The target is a chitin-binding type-2 domain-containing protein from Tetranychidae.

Target sequence: MKYSYIFFAVIIAVVCARSVREKRQAEAYTLPDGIEFILNAPLVTKFRCEAAGYYADIDNNCQLFHICDVSTNPRGVSEIRQYTFACGNQTIFNQLTMTCSTPEESIPCDLAPQFYSFNTKIGLEKTPFHTDEELANAAQYVPARAKLLKN

Starting minibinder sequence: PKEKILREIMKFLEKVAEEGGYDEKEAEYYANQVEKATGSKLPKMLMKNLVKEVAKGRSLDMVESDLKKILDV

Predicted starting complex, target first:
Amino acid sequence: MKYSYIFFAVIIAVVCARSVREKRQAEAYTLPDGIEFILNAPLVTKFRCEAAGYYADIDNNCQLFHICDVSTNPRGVSEIRQYTFACGNQTIFNQLTMTCSTPEESIPCDLAPQFYSFNTKIGLEKTPFHTDEELANAAQYVPARAKLLKN
Amino acid sequence: PKEKILREIMKFLEKVAEEGGYDEKEAEYYANQVEKATGSKLPKMLMKNLVKEVAKGRSLDMVESDLKKILDV
Repeated sequence: MKYSYIFFAVIIAVVCARSVREKRQAEAYTLPDGIEFILNAPLVTKFRCEAAGYYADIDNNCQLFHICDVSTNPRGVSEIRQYTFACGNQTIFNQLTMTCSTPEESIPCDLAPQFYSFNTKIGLEKTPFHTDEELANAAQYVPARAKLLKN
Repeated sequence: PKEKILREIMKFLEKVAEEGGYDEKEAEYYANQVEKATGSKLPKMLMKNLVKEVAKGRSLDMVESDLKKILDV
């Protein structure tokens, strides 16, 4: 009887925590009125945070991006918060630079996952965000930069 | 306190939009205020990016909405 209550209480707590997390992630897609006129296709709300960082939303053609923030509440429990943002008109989120920019100055949206590891650079002090080698290797994918490399 | 920081940031961003540029040390100061207010380096980087976007002509109304979201205002 005593162990049955404890087991039941743990299951309820796990189910309740999962439900709250899903509701918070869905609420992140609260975007400004008129977003449907900026997006090239109907809004897709499939992205869910799994790790801290900035993530291009490939399902929305990188016209949205997410900030996944992991924090510990006062009770020592880890929480993931998802913040979803729209890039300005005619721009996309460039995973290389972690900024919205024109497609001509951005890596292709499809390639964003190749640059997710750059999230480990966020917050590092007294070092450039990119090494010269990283920029040189990425330049072939950026239309405006690839044009300059044809010498 | 978060409301006050937001008002100060918006005043700074209005200057950035008017001048089409910004002082790097002032931008860093407000980015540090965002980190302090949120306890996170991730909103700090967003703040730095928003300053650059405003200098390039991005709407202040859109930027204010983004800042309210991350500052929980």

Every structure here is a prediction, and every binding outcome was computed from those structures rather than measured.

## Step 1: K68R

The predicted verdict on the binder mutation K68R was neutral. Neither lysine nor arginine made steady contact with the target from this spot on helix 4, which probably explains why trading one positive charge for another mattered so little. The starting design remained the template, the best design so far and the base for the next step.

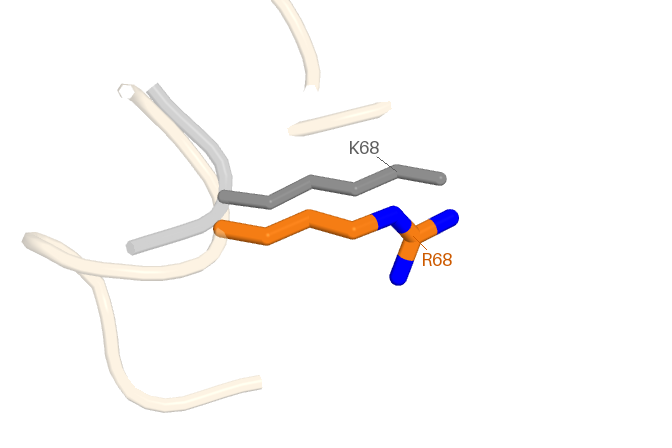
K68R, with the old side chain in gray and the new one in orange; target residues, blue in close-ups, are too distant to appear here. The close-ups each come from a single predicted structure, whose polar contacts are dashed; some don't hold up in repeat predictions, and the text doesn't count them.

## Step 2: L42H and I70F

L42H with I70F led to a large loss in predicted affinity. In the template, L42 on helix 3 nestled among target residues G53, Y54, I67, D69 and I122, while I70 on helix 4 touched target Y83. The variant could not be placed reliably on the target. A polar histidine may suit that largely greasy pocket poorly, though the bulkier phenylalanine could also have contributed.

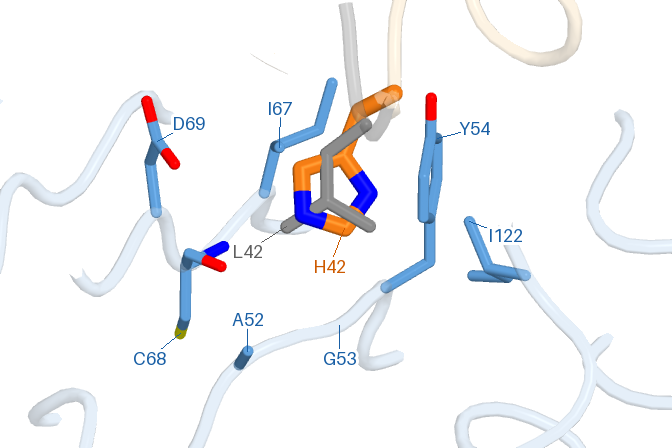
L42H among target residues including G53, Y54, I67, D69 and I122.

## Step 3: K41Q and E53I

K41Q with E53I, compared with the template, was predicted to reduce affinity. Both mutations removed a charge from helix 3. Q41 still rested against target G123, while I53 gave up the glutamate's faint contact with target C100. Such small contact changes do not explain the loss.

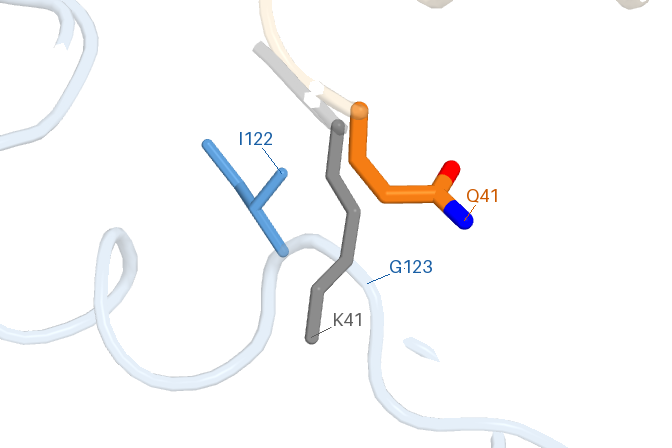
K41Q beside target I122 and G123.

## Step 4: N49L and R58L

The N49L and R58L variant was expected to bind far less avidly than the template. Binder N49 had hydrogen-bonded to the backbone of target M98, and the binder's loop residue R58 to that of target A86. Leucine side chains can make neither bond, a plausible reason why no convincing complex emerged.

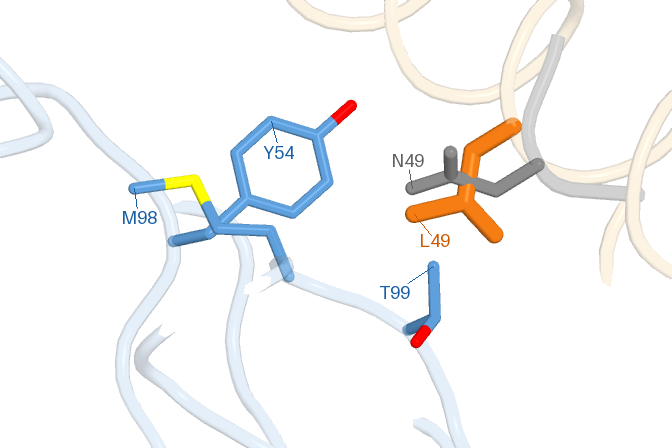
N49L with target Y54, M98 and T99.

## Step 5: S65F

In silico, the S65F variant's affinity improved over the template. The serine on helix 4 had no lasting partner, but phenylalanine reached target loop residues T30, L31 and P32. Binder K69 also gained a hydrogen bond to the backbone of target A28. The broad ring probably helped by covering nonpolar surface that serine left exposed. S65F was carried forward.

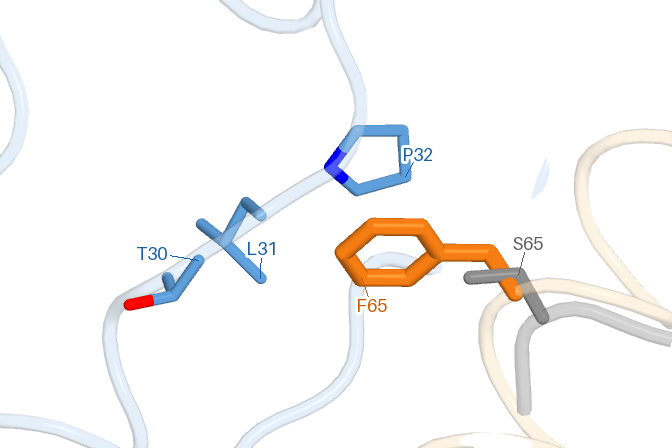
S65F next to target T30, L31 and P32.

## Step 6: K69F

For K69F, the computed verdict was a large loss. This helix 4 lysine had hydrogen-bonded to the backbones of target A28, T30 and T84 while lying against target Y83 and F85. With phenylalanine, the binder's placement became uncertain. The site seems to favor a flexible chain with a tip that donates hydrogen bonds, which a phenyl ring cannot supply.

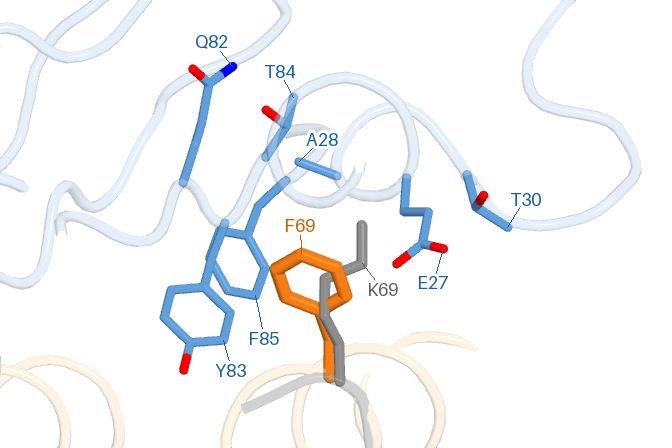
K69F laid onto the earlier design's pose, near target A28, T30, Y83, T84 and F85.

## Step 7: M45Y and F65R

Combining M45Y and F65R brought a steep drop in predicted affinity. On helix 3, Y45 kept methionine's contacts with target Y54, M98 and I122. R65 held on to target P32 but lost T30 and L31, and binder K41 left target G123. Reduced coverage of the loop is a likely cause, although tyrosine may have carried its own cost.

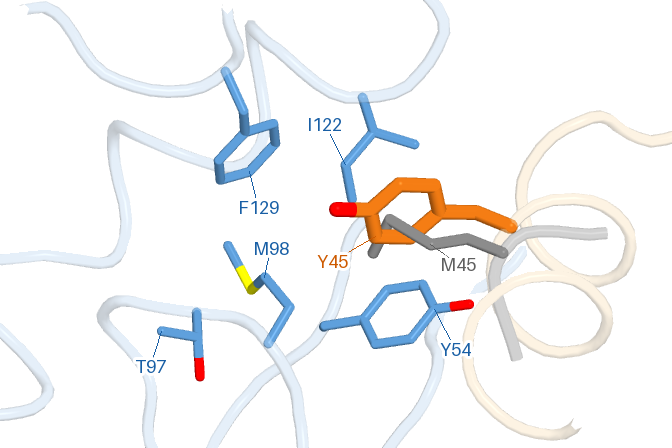
M45Y surrounded by target Y54, T97, M98, I122 and F129.

## Step 8: M47A and V63T

Relative to the template, M47A with V63T was predicted to enhance affinity. Neither position, on helices 3 and 4 respectively, made steady target contact before or after. Elsewhere, binder M45 picked up target F129, and binder R58 lost its bond to target A86. The benefit may have been indirect, perhaps through how the helices settled, but the contacts leave it unclear. Both mutations joined the template.

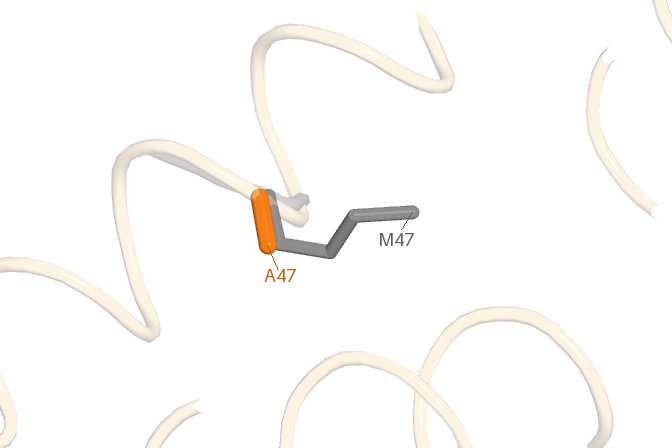
M47A, with no target residue near enough to draw.

## Step 9: E53W and F65N

The variant with E53W and F65N was predicted to bind much less tightly than the template. W53 made more contact than glutamate had, meeting the target's F65, T99 and C100 and hydrogen-bonding to T99. Meanwhile, binder N65 only grazed target P32, and the binder's M45, N49 and K69 lost contacts with target F129, T99 and A28, respectively. Whatever tryptophan offered, it apparently could not make up for the binder's missing phenylalanine.

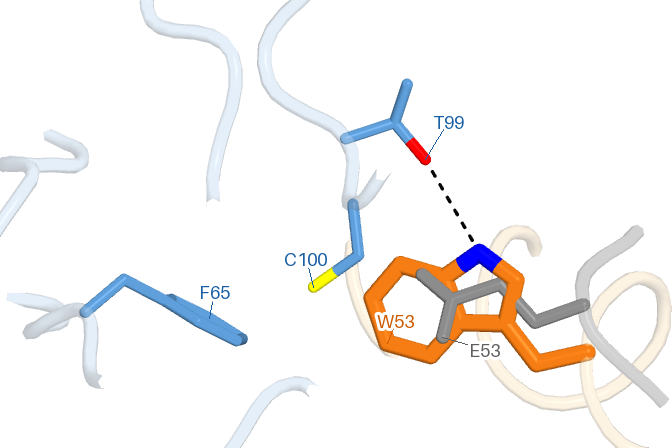
E53W with the target's F65, T99 and C100.

## Step 10: K41R and F65M

With K41R and F65M, modelled affinity declined sharply. R41 stayed against target G123 but lacked the salt bridge that K41 made with target E125 in this template. M65 touched the same target residues as phenylalanine: T30, L31 and P32. The lost charge pair could be responsible, or a flexible methionine may cover the loop less well than a flat ring.

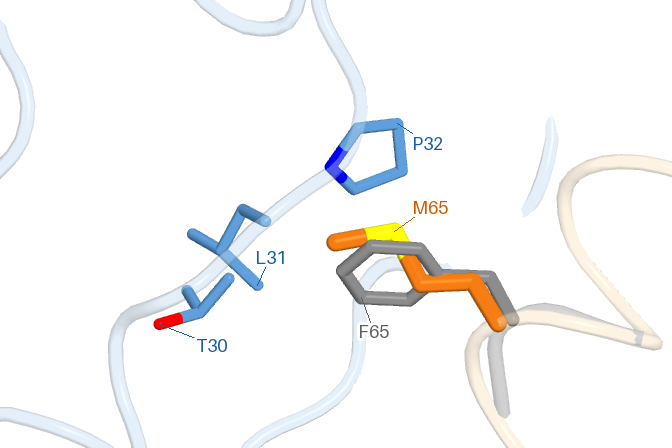
F65M alongside target T30, L31 and P32.

## Step 11: K41L and K69H

The predicted verdict on K41L with K69H was a heavy loss. L41 exchanged target G123 and the E125 salt bridge for contact with target I122. H69 lay against target T30, Y83 and F85 but made none of lysine's backbone hydrogen bonds. The binder also shifted, shedding contacts along helix 3. As with K69F, a ring appeared to be a poor substitute, though K41L may share the blame.

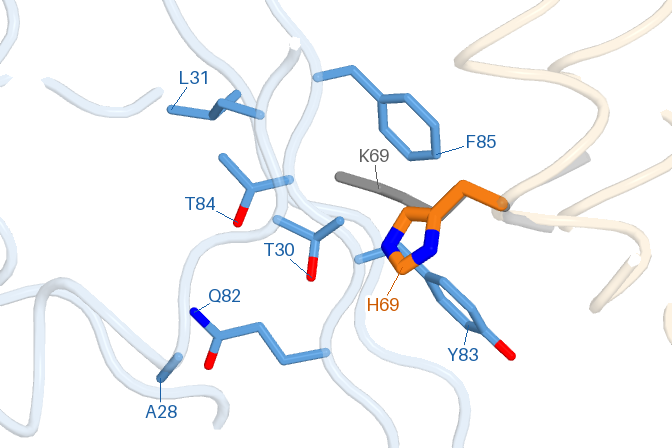
K69H near target A28, T30, Y83, T84 and F85.

## Step 12: S40N and M62Y

S40N with M62Y produced a large fall in predicted affinity. In the binder's loop, N40 preserved serine's hydrogen bond to target D69. On helix 4, Y62 reached target P32 and I38, whereas methionine had touched G88. Binder L42 and N49 lost their packing against target D69 and T99, respectively, so the larger side chains may have nudged helix 3 out of place.

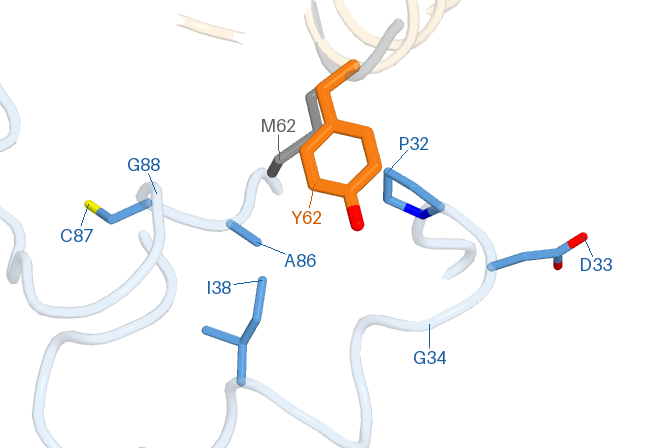
M62Y among target residues including P32, I38 and G88.

## Step 13: L42M and I70P

Compared with the template, L42M with I70P was predicted to reduce affinity greatly. Binder L42 had occupied the pocket around target Y54 and I67, and binder I70 had leaned on target Y83 and F85. The variant had no dependable bound arrangement. Proline tends to break helices and may have distorted helix 4, but its effect was not separated from methionine's.

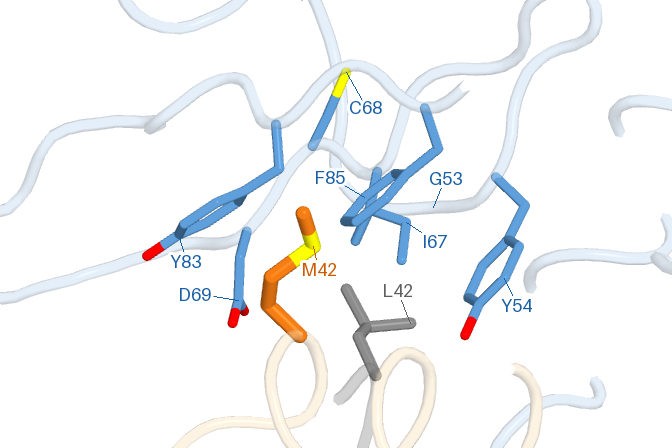
L42M laid onto the earlier design's pose, near target G53, Y54, I67 and D69.

## Step 14: L46D and E53M

The L46D and E53M variant was expected to bind far more weakly than the template. L46 on helix 3 had sat against the target's F65, I67 and F85, whereas binder E53 merely brushed target C100. The new complex could not be modelled with confidence. Putting a charged aspartate into that hydrophobic patch seems the likelier cause.

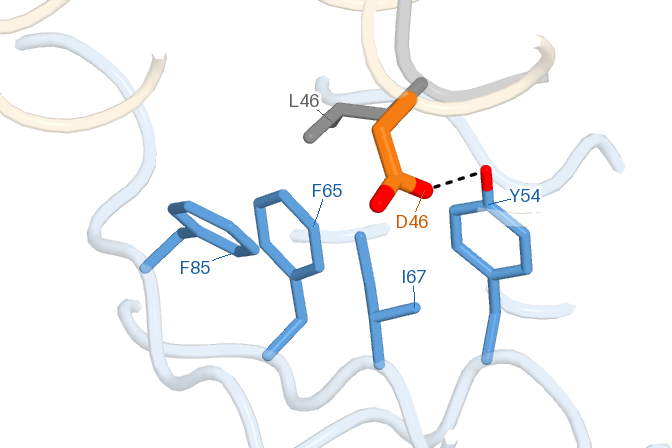
L46D with the target's Y54, F65, I67 and F85.

## Step 15: L46I

In silico, the L46I variant's affinity fell far below the template's. Isoleucine retained target I67 but lost the target's F65 and F85, along with the backbone hydrogen bond to target Y54. Binder S40, K41 and L42 lost contacts too, and new hydrogen bonds from binder N49 and R58 did not compensate. Isoleucine is as large as leucine but branches closer to the backbone, so this site appears to select for shape as well as greasiness.

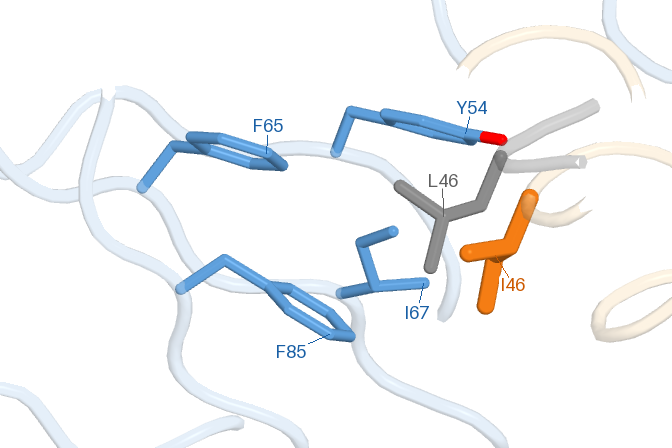
L46I with the target's Y54, F65, I67 and F85.

## Step 16: R58Y and F65G

For R58Y with F65G, the computed verdict was a large loss. Binder position 58 only skimmed the target near A86 and G88 with either side chain. Glycine, however, gave up the packing against target T30, L31 and P32. Binder K69 also lost its bond to target A28, and binder D72 its salt bridge to target R81. Removal of the phenylalanine ring was again the leading suspect.

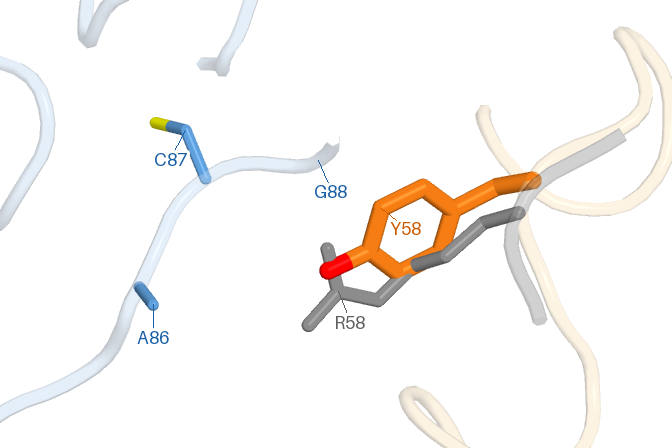
R58Y beside target A86, C87 and G88.

## Step 17: L42N and E53M

L42N with E53M gave a loss in predicted affinity. N42 kept target Y54 and I67 and added a hydrogen bond to target D69, but no longer reached G53 or I122. Binder M53 settled against target C100. The new bond may have partly offset the thinner packing, which would fit a milder decline than in the other steps that changed L42, though those also changed I70.

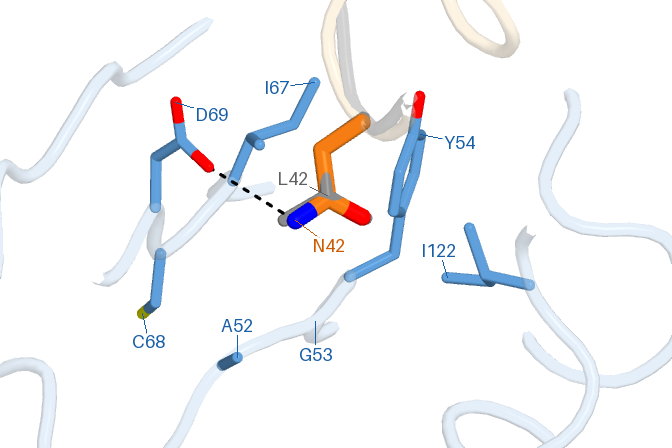
L42N among target residues including G53, Y54, I67, D69 and I122.

## Step 18: P43F and D66G

P43F with D66G, set against the template, was predicted to enhance affinity. Proline on helix 3 had hardly reached target D69, whereas phenylalanine spread across target I67, D69 and Y83. On helix 4, G66 kept little of aspartate's contact with target F85.

Elsewhere, binder E53 closed in on target C100 and binder R58 regained its bond to target A86, while the binder's L42, I70 and D72 gave up some contact. The ring probably added useful packing, but removing a charge beside target F85 may also have helped. Both mutations entered the template.

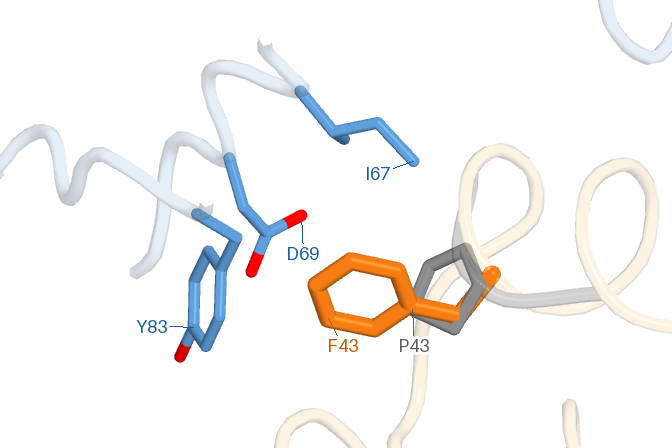
P43F next to target I67, D69 and Y83.

## Step 19: S40G and I70F

The S40G and I70F variant was expected to bind less avidly than the template. Glycine lost serine's hydrogen bond to target D69. F70 touched target Y83 in addition to F85, but binder M45 parted from target F129. Either the missing bond or the extra bulk could account for the result, and neither mutation was kept.

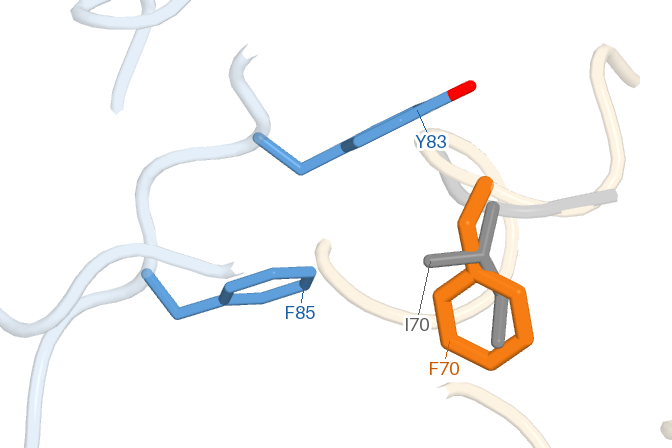
I70F beside target Y83 and F85.

## The final design

The best design came from step 18 and carried P43F, M47A, V63T, S65F and D66G. It was predicted to bind far better than the starting design, with a confidently modelled interface.

Final sequence: PKEKILREIMKFLEKVAEEGGYDEKEAEYYANQVEKATGSKLFKMLAKNLVKEVAKGRSLDMTEFGLKKILDV

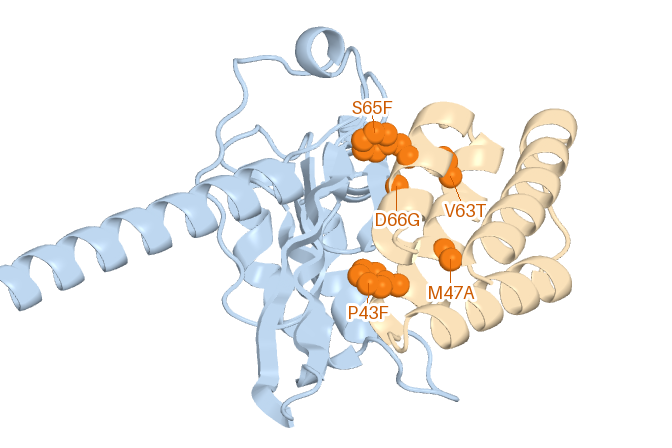
The final complex, with the target in pale blue, the binder in pale orange and side chains that differ from the start as orange spheres.

## What this target wants

The predictions favor a hydrophobic face on binder helix 3, where L42, F43, M45 and L46 cover the target surface around Y54, I67, Y83, F85 and I122. Leucine's shape seems especially important at position 46. On helix 4, they favor phenylalanine at 65, against the target's T30 to P32 loop, and lysine at 69, bonding to the backbones of target A28, T30 and T84.

Around that core, the favored design keeps polar side chains at binder S40, N49, E53 and R58, which hydrogen-bond to target D69, M98, C100 and A86, respectively. It also keeps K41, although all these positions were changed only in paired mutations.

The clearest things to avoid in the binder are isoleucine at 46 and phenylalanine at 69. With less certainty, the predictions also argue against polar residues at 42 or 46, proline at 70, and giving up the ring at 65.